# Substitutions in a minibinder against NMDA receptor-regulated 1-like protein

The target was NMDA receptor-regulated 1-like protein.

Target sequence: MRDLEGYRETRYQLLQLRPTQRASWIGYAIAYHLLKDYDMALKLLEEFRQTQQVPPNKIDYEYSELILYQNQVMREADLFQESLEHIETYEKQICDKLLVEEIKGEMLLKLGRLKEASEVFRNLIDRNAENWCYYEGLEKALQLHSLRCFPPMVTSGAPTYDFKLFR

Starting binder sequence: MSRERLIRAVRYYFKGVVEENGLPQSVFEYYFNELIREFETSDESDDDIGLRVLLDFFEIVAESEEERRRVMRARGVN

Here is the predicted structure of the unmutated complex.
């Protein structure tokens, strides 16, 4: 009860401020995000994104960060299918290409699309064999639930298992 | 939301408002430094700190330029 009343009062205060400028919509979206009102946050972020009019073939850093933030809110809201579709729609406009693939891999895991997830994590490992998070993603995609302790026989940079190096 | 991601989101927002409204960079610095200071000193959750600082910023953006300058000067901001 108290949390619900606090949420409604804060939302009322936000509405009374009535922002007249499009940049203020981001502030309201962040505020609703912090209140865990993901539906309102995403509505405001999408309305703001549509006002930006960035050409599909142009990379703009600020627009890239807006898209990534929008995707982050989707992921926190457990909207995994929507997040995957969103990132695939806008990936050519996102500066951080590695993060795009990291998001795809994680969303594919959440959706149970394990074969596709494994391919994403294998590609990420090929690009950076020293990032142990990618090996954890691959292990989840391959459903390796119980890892044996193996001798430290990984001498190349293509480890078969990563449990000891991360623990 | 993680503290780092909140900081990044708020920095983006404050920068955008300052640029769009022609506000002094010192206004951005005041509220952004307040956010950082609150993270280091307050017992509140990061989300509650972020919300409170955002609401304070909303109020200053809503003020007339003259009243905003008066408030910021009283806070020691040029």
């Amino acid at each position: 009860m108290r949390d619900l009343e606090g949420y409604r009062e804060t939302r009322y205060q936000l509405l009374q401020l009535r922002p007249t400028q499009r940049a203020s919509w981001i502030g309201y979206a962040i505020a609703y995000h912090l209140l865990k009102d993901y539906d309102m946050a995403l509505k405001l972020l999408e309305e703001f994104r549509q006002t930006q009019q960035v050409p599909p073939n142009k990379i703009d850093y600020e627009y890239s960060e807006l898209i990534l933030y929008q995707n982050q809110v989707m992921r926190e809201a457990d909207l995994f299918q929507e997040s995957l579709e969103h990132i695939e729609t806008y990936e050519k406009q996102i500066c951080d290409k590695l993060l795009v693939e990291e998001i795809k891999g994680e969303m594919l895991l959440k959706l149970g699309r394990l074969k596709e997830a494994s391919e994403v994590f294998r590609n990420l490992i090929d690009r950076n064999a020293e990032n142990w998070c990618y090996y954890e993603g691959l292990e989840k995609a391959l459903q390796l639930h119980s890892l044996r302790c193996f001798p430290p026989m990984v001498t190349s940079g293509a480890p078969t298992y990563d449990f000891k190096l991360f623990r | 939301m993680s503290r780092e991601r909140l900081i990044r989101a708020v920095r983006y927002y404050f920068k955008g408002v300052v640029e769009e409204n022609g506000l002094p960079q010192s206004v951005f610095e005041y509220y952004f430094n307040e956010l950082i200071r609150e993270f280091e000193t307050s017992d509140e959750s990061d989300d509650d700190i972020g919300l409170r600082v955002l609401l304070d910023f909303f109020e200053i953006v809503a003020e007339s330029e003259e009243e905003r300058r008066r408030v910021m000067r009283a806070r020691g901001v040029n």

All structures and outcomes described here came from computational prediction rather than measurement.

## Round 1: Arg5→Gln

Arg5, in helix 1 of the binder, lay against target Gln72 and formed a hydrogen bond with it. When Arg5→Gln was put into the binder, predicted affinity held, and the parent sequence (the best design so far) was retained. The binder shifted on the target, Gln5 only grazed target Gln72 and Glu76, and binder Asp48 met target Arg2. The original hydrogen bond therefore seemed dispensable or easily compensated.

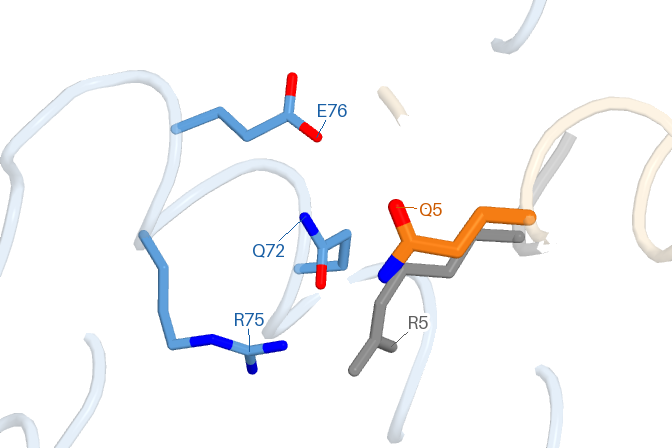
Arg5→Gln is shown with the old side chain in gray, the new one in orange, and target Gln72, Arg75 and Glu76 in blue. Only one of the repeated predictions is pictured each time, with dashes for its possible hydrogen bonds; a bond that most other predictions lack is treated as absent in the text.

## Round 2: Lys15→Phe/Leu51→Ile

Binder Lys15 in helix 1 lightly touched target Glu62, while Leu51 in helix 3 rested on target Ala31 and Leu35. In the computational screen, Lys15→Phe/Leu51→Ile was predicted to weaken binding severely, and the pair was dropped. No reliable binding geometry emerged. Isoleucine branches closer to the backbone than leucine and may have fitted the nonpolar patch poorly, but its effect could not be separated from that of Phe15.

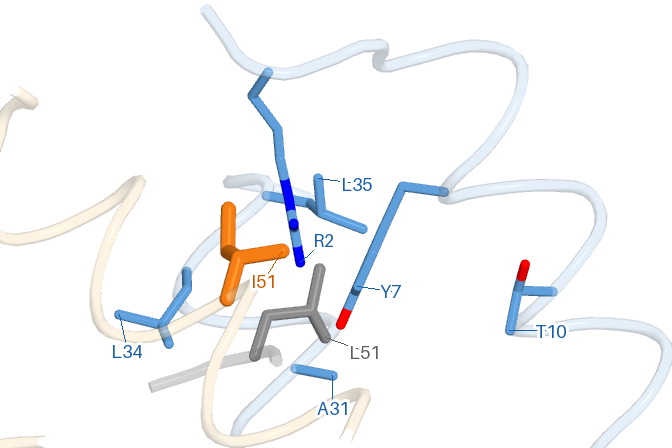
Leu51→Ile is shown with target residues including Ala31, Leu34 and Leu35.

## Round 3: Leu6→Phe/Tyr13→Glu

In binder helix 1, Leu6 contacted target Leu34, and Tyr13 covered target Ala23, Ser24, Ile26 and Gly27. Following Leu6→Phe/Tyr13→Glu, the target was expected to be bound far more weakly than by the parent sequence, which was kept. The variant could not be placed with confidence. A carboxylate on a largely nonpolar surface was one plausible cause, and crowding by the larger Phe6 was another.

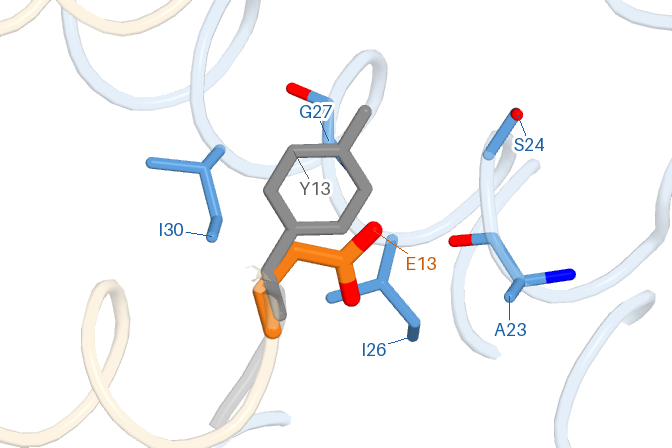
Tyr13→Glu is shown with the variant superimposed on the parent's pose, beside target Ala23, Ser24, Ile26, Gly27 and Ile30.

## Round 4: Tyr13→Asp

Binder Tyr13 was next replaced alone, removing its ring from the target patch between Ala23 and Gly27. With Tyr13→Asp in the binder, the modelled complex was much less stable, and the substitution was discarded. Its geometry was too uncertain for contacts to be assigned. Burying aspartate strips water from a charged group, and this patch probably offered no partner to repay that cost.

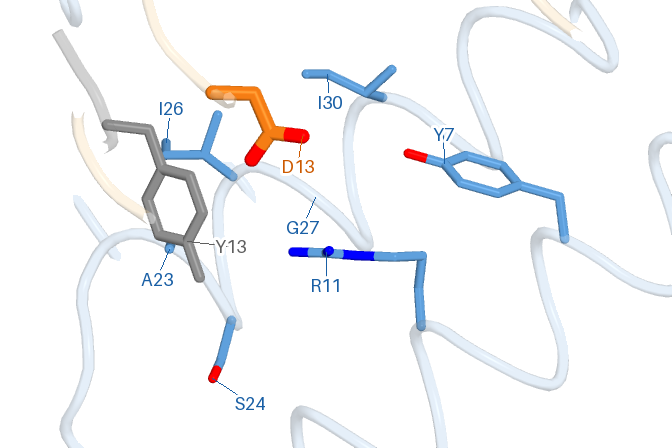
Tyr13→Asp is shown with target residues including Ala23, Ser24, Ile26, Gly27 and Ile30.

## Round 5: Phe58→Thr

Phe58, in binder helix 3, sat against target Leu14, Gly27, Tyr28 and Ala31. In the Phe58→Thr variant, predicted recognition of the target was poorer, so phenylalanine stayed. No dependable arrangement of the complex was obtained. Glycine and alanine leave room on a helix surface for a large side chain, and the short, partly polar threonine probably could not fill that space.

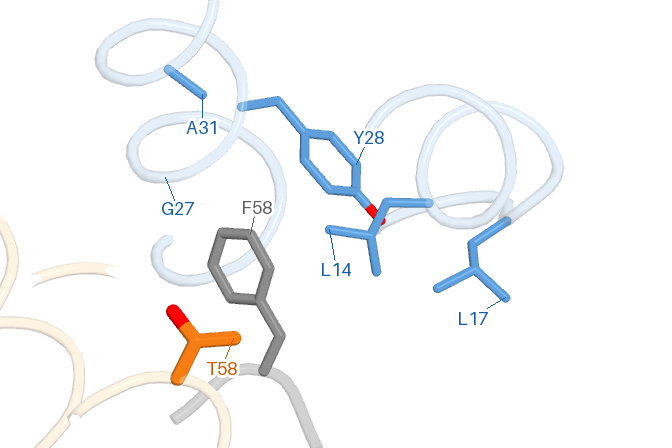
Phe58→Thr is shown with target Leu14, Leu17, Gly27, Tyr28 and Ala31.

## Round 6: Met1→His/Gly16→Met

Met1, in the binder's N-terminal loop, contacted target His33 and Leu34, and Gly16 in helix 1 just reached target Ala23. Met1→His/Gly16→Met was assessed as probably neutral for predicted binding and was not adopted. His1 made no lasting contact, whereas Met16 lay against target Ala23, Ile26 and Phe48. Binder Arg5 also reached target Leu68, and binder Glu20 formed a salt bridge with target Arg22. These gains may have offset the loss at the terminus, or neither may have mattered much.

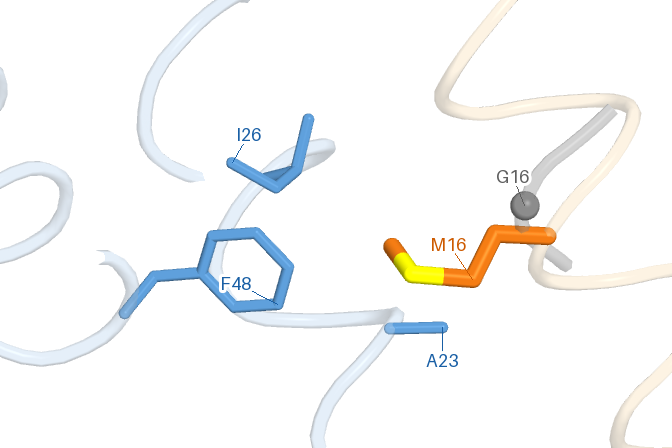
Gly16→Met is shown with target Ala23, Ile26 and Phe48.

## Round 7: Tyr13→Val

The ring of binder Tyr13 spanned target Ala23, Ser24, Ile26 and Gly27. When Tyr13→Val was introduced, predicted affinity rose sharply, and the variant became the parent sequence. Val13 packed against only Ile26 and Gly27 of the target, and the binder moved. Its Arg8, Ala9 and Tyr12 now met target Phe166, while Met1, Arg5 and Ala9 lost their packing with target His33, Gln72 and Ile30, respectively.

Tyrosine may have been too bulky for this site, whereas a compact nonpolar side chain could let helix 1 settle without burying a charge as aspartate would. A wider reach across the target had not meant a better fit.

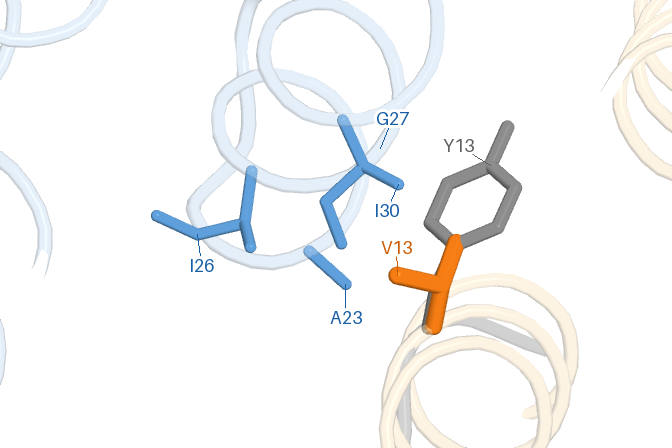
Tyr13→Val is shown with the previous binder superimposed on the new pose, beside target Ala23, Ile26, Gly27 and Ile30.

## Round 8: Ala9→Leu

Ala9, in binder helix 1, contacted target Phe166. The screen predicted that Ala9→Leu would leave binding essentially unchanged, and the parent sequence stood. Leu9 reached target Ile30 and Tyr69, binder Met1 regained target His33, and binder Asn21 hydrogen-bonded to target Gln21. However, binder positions 8, 9 and 12 all gave up Phe166, suggesting that one nonpolar patch had been traded for another of similar value.

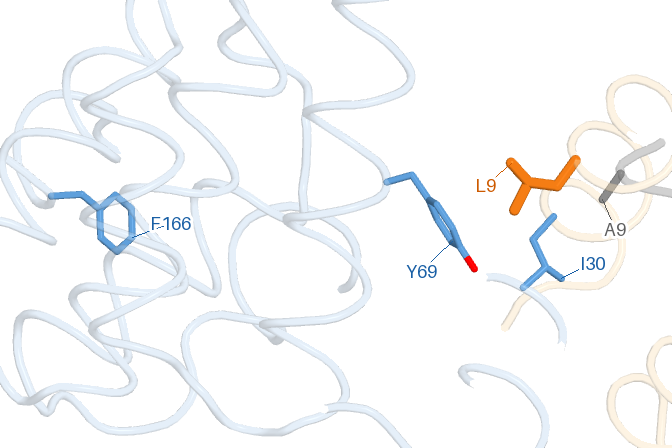
Ala9→Leu is shown with target Ile30, Tyr69 and Phe166.

## Round 9: Ala9→Leu/Asp48→Glu

Binder Ala9, against target Phe166, was changed together with Asp48 in helix 3, which touched target Leu4 and formed a salt bridge with target Arg8. Following Ala9→Leu/Asp48→Glu, the target was expected to be bound about as well as before, and neither substitution was kept. Leu9 again exchanged Phe166 for target Ile30 and Tyr69, while Glu48 found no consistent partner. Since Ala9→Leu alone had also been neutral, the Asp48 salt bridge probably contributed little.

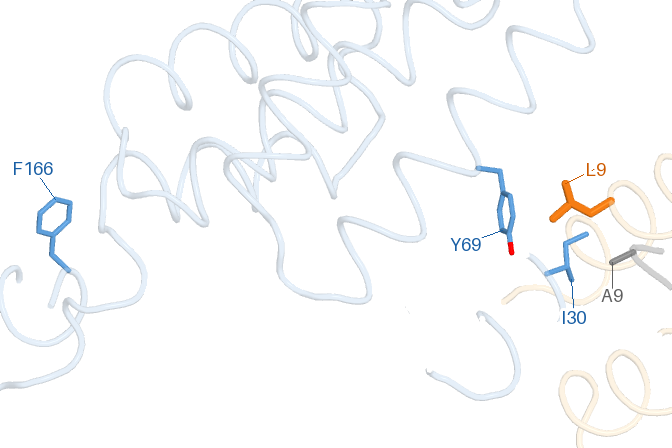
The Ala9→Leu substitution of this pair is shown with target Ile30, Tyr69 and Phe166.

## Round 10: Asp56→Val/Glu59→Val

Asp56 and Glu59, in binder helix 3, both formed salt bridges with target Arg11, and Glu59 also leaned on target Leu14. Once the binder acquired Asp56→Val/Glu59→Val, the complex was computed to be far less stable, and the pair was rejected. No trustworthy binding mode remained. Loss of the charges complementing Arg11 was the likely cause, although valine's low helix propensity may have contributed. The two positions could not be judged separately.

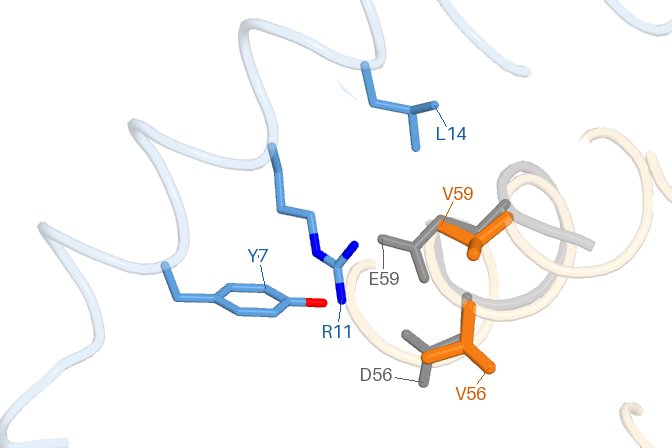
Asp56→Val/Glu59→Val is shown with the variant overlaid on the parent's pose, beside target Tyr7, Arg11 and Leu14.

## Round 11: Val17→Thr

Val17, in binder helix 1, rested on target Ala23. In the Val17→Thr variant, predicted recognition was intact but no better, so the parent sequence was retained. Thr17 merely brushed target Ala23 and Ser24, while binder Met1 gained contact with target His33 and binder Asn21 hydrogen-bonded to target Gln21. Threonine resembles valine in size and shape, which may explain why its hydroxyl was tolerated.

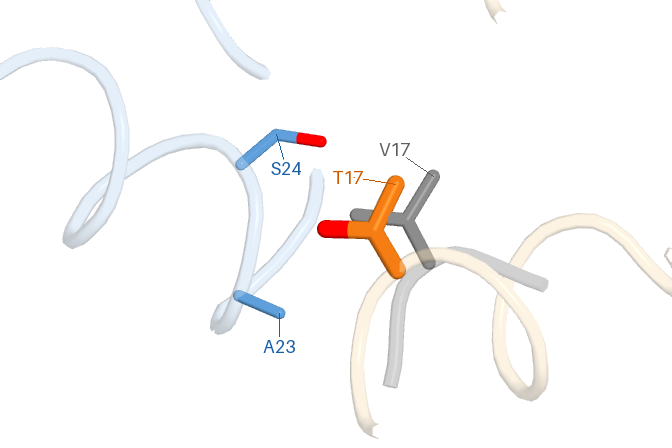
Val17→Thr is shown with target Ala23 and Ser24.

## Round 12: Glu20→Thr

Glu20, in binder helix 1, lay against target Gln21 and Ala23. Its backbone hydrogen-bonded to Gln21, and its side chain to the backbone of Ala23. Glu20→Thr was assessed computationally as probably a weaker binder and was set aside. Thr20 kept only a marginal contact with Gln21. Binder Arg8 and Ala9 left target Phe166, and binder Tyr12 lost its hydrogen bond to target Arg22.

Threonine was probably too short to reach the backbone at the start of the target helix, where a negative charge is generally favorable. New contacts from binder Met1 to target His33 and Tyr69, and from binder Asn21 to target Gln21, apparently did not compensate.

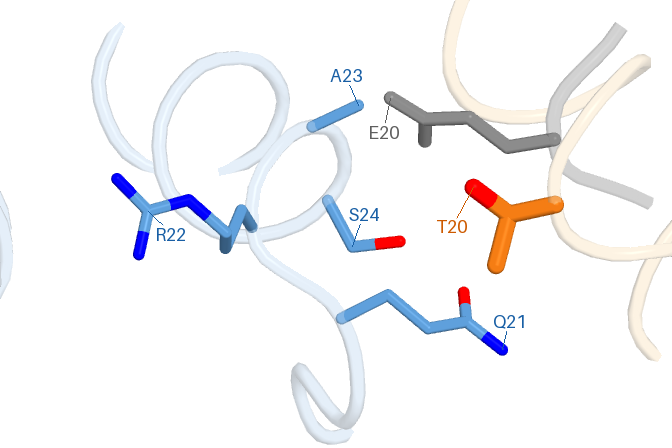
Glu20→Thr is shown with target Gln21, Arg22, Ala23 and Ser24.

## Round 13: Arg5→Gln/Ala9→Tyr

In helix 1 of the parent sequence, Arg5 hydrogen-bonded to the backbone of target Tyr161, and Ala9 touched target Phe166. When Arg5→Gln/Ala9→Tyr was put into the binder, predicted affinity rose, and both substitutions were carried forward with Val13. Gln5 hydrogen-bonded to target Gln72, Tyr9 lay against target Ile30 and Tyr69, and binder Met1 returned to target His33. Binder Arg8 and Tyr12 released Phe166.

An aromatic ring may have covered Ile30 and Tyr69 more effectively than leucine had. However, Arg5→Gln had been tried alone only on the earlier parent sequence, and Ala9→Tyr never alone, so the gain could be assigned only to the pair.

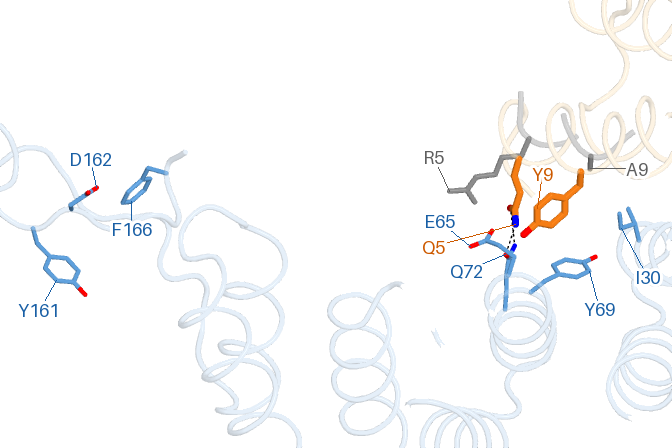
Arg5→Gln/Ala9→Tyr is shown with target residues including Ile30, Tyr69, Gln72, Tyr161 and Phe166.

## Round 14: Met1→Leu/Tyr12→Asp

The binder's terminal Met1 touched target His33, while Tyr12 in helix 1 rested on target Ile26 and hydrogen-bonded to target Arg22. In the screen, Met1→Leu/Tyr12→Asp was predicted to weaken binding greatly, and it was not retained. The binder's placement became uncertain. Met1 contacts had come and gone in neutral variants, so the exchange of a ring for a charge beside Ile26 seemed the likelier cause, though it was not isolated.

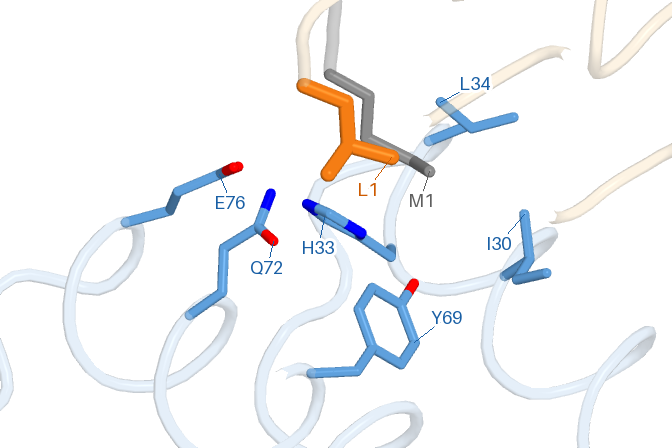
Met1→Leu is shown with the variant overlaid on the parent's pose, with target residues including His33, Leu34 and Tyr69.

## Round 15: Val13→Phe/Leu55→Phe

Binder Val13 contacted target Ile26 and Gly27, and Leu55 in helix 3 contacted target Arg11 and Leu15. Following Val13→Phe/Leu55→Phe, the target was expected to be bound much less well, and the parent sequence was kept. Phe13 covered the same patch as the original tyrosine, Phe55 kept leucine's partners, and binder Met1 reached target Tyr69. Binder Tyr12 and Glu20, however, lost their hydrogen bonds to target Arg22, and Glu20 no longer packed against target Gln21. A ring at position 13 may have displaced helix 1, consistent with round 7, but Phe55 could also have been responsible.

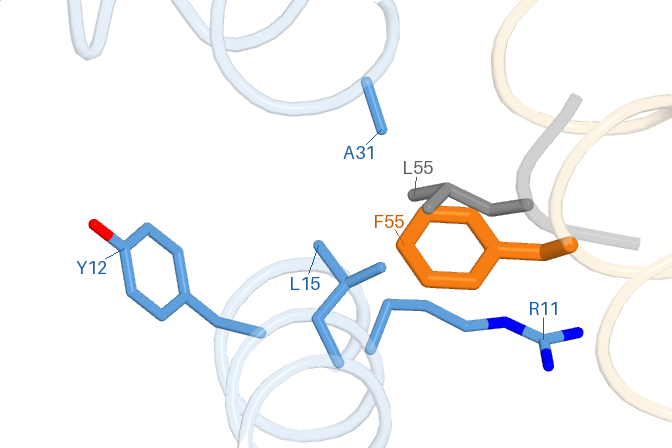
Leu55→Phe is shown with target Arg11, Tyr12, Leu15 and Ala31.

## Round 16: Gly50→Met

Gly50, in binder helix 3, made only glancing contact with target Leu34. With Gly50→Met in place, the modelled complex was less stable, so glycine stayed. Met50 packed against Leu34, but binder Leu6 lost its own contact with that residue, and binder Asp47 lost its salt bridge to target Lys36. The added side chain appeared to crowd a site that its neighbors already occupied.

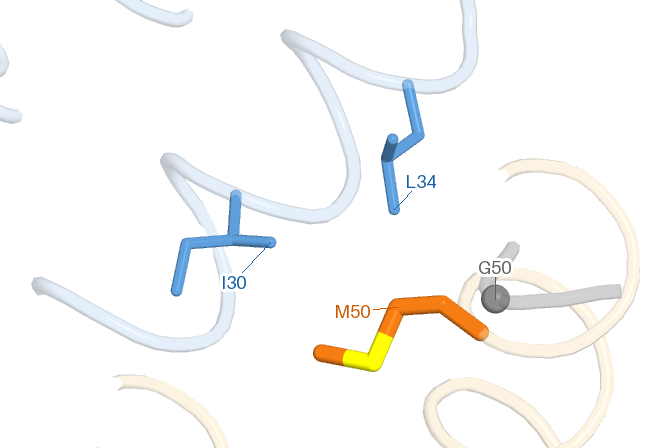
Gly50→Met is shown with target Ile30 and Leu34.

## Round 17: Asp47→Glu/Glu63→Leu

Asp47, in binder helix 3, touched target Leu34 and paired with target Lys36, whereas Glu63, in a binder loop, had no persistent target contact. In the Asp47→Glu/Glu63→Leu variant, predicted recognition was about the same, and the parent sequence was retained. Glu47 preserved both the packing and the salt bridge, Leu63 remained unengaged, and binder Met1 gained contact with target Tyr69. Either acidic side chain seemed able to serve Lys36.

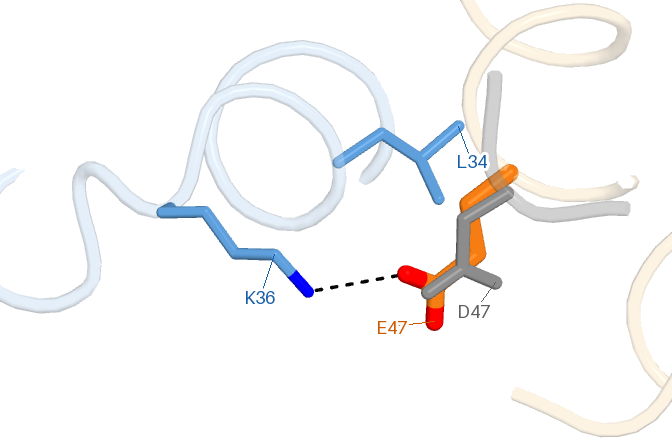
Asp47→Glu is shown with target Leu34 and Lys36.

## Final design: Arg5→Gln/Ala9→Tyr/Tyr13→Val

The best design overall combined the substitutions from rounds 7 and 13. It was predicted to bind far better than the starting sequence, and its interface was modelled with confidence.

Final binder sequence: MSREQLIRYVRYVFKGVVEENGLPQSVFEYYFNELIREFETSDESDDDIGLRVLLDFFEIVAESEEERRRVMRARGVN

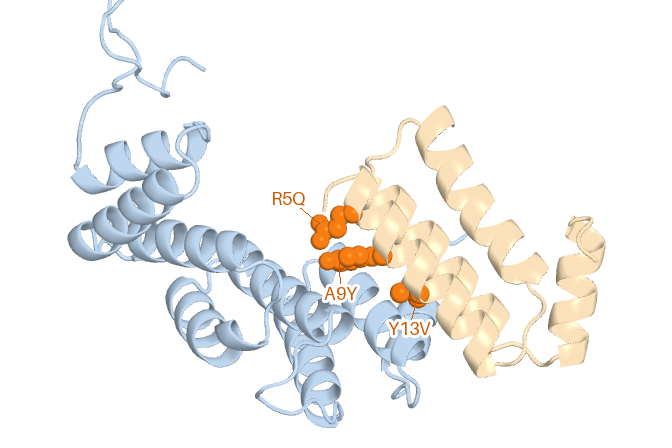
The whole final complex is shown with the target in pale blue, the binder in pale orange, and the side chains that differ from the start as orange spheres.

## What the predictions favored

On binder helix 1, the predictions most clearly favored a compact nonpolar residue at position 13, facing target Ile26 and Gly27. They also favored Gln5 and Tyr9 together, the first bonding to target Gln72 and the second covering target Ile30 and Tyr69. The aromatic Tyr12 and the long, acidic Glu20 engaged the target around Arg22, while position 17 accepted valine or threonine.

On binder helix 3, Leu51, Leu54, Leu55 and Phe58 formed a nonpolar face, although only Phe58, over target Gly27 and Tyr28, was tested alone. Acidic residues flanked that face, with Asp56 and Glu59 meeting target Arg11 and either aspartate or glutamate at position 47 meeting target Lys36.

The predictions argued against an acid or a bulky ring at binder position 13, threonine in place of Glu20 or Phe58, added bulk at Gly50, and removal of both acids facing target Arg11. Extra contacts were not enough in themselves, and the favored side chains appeared to be those that matched the space and charge of their sites.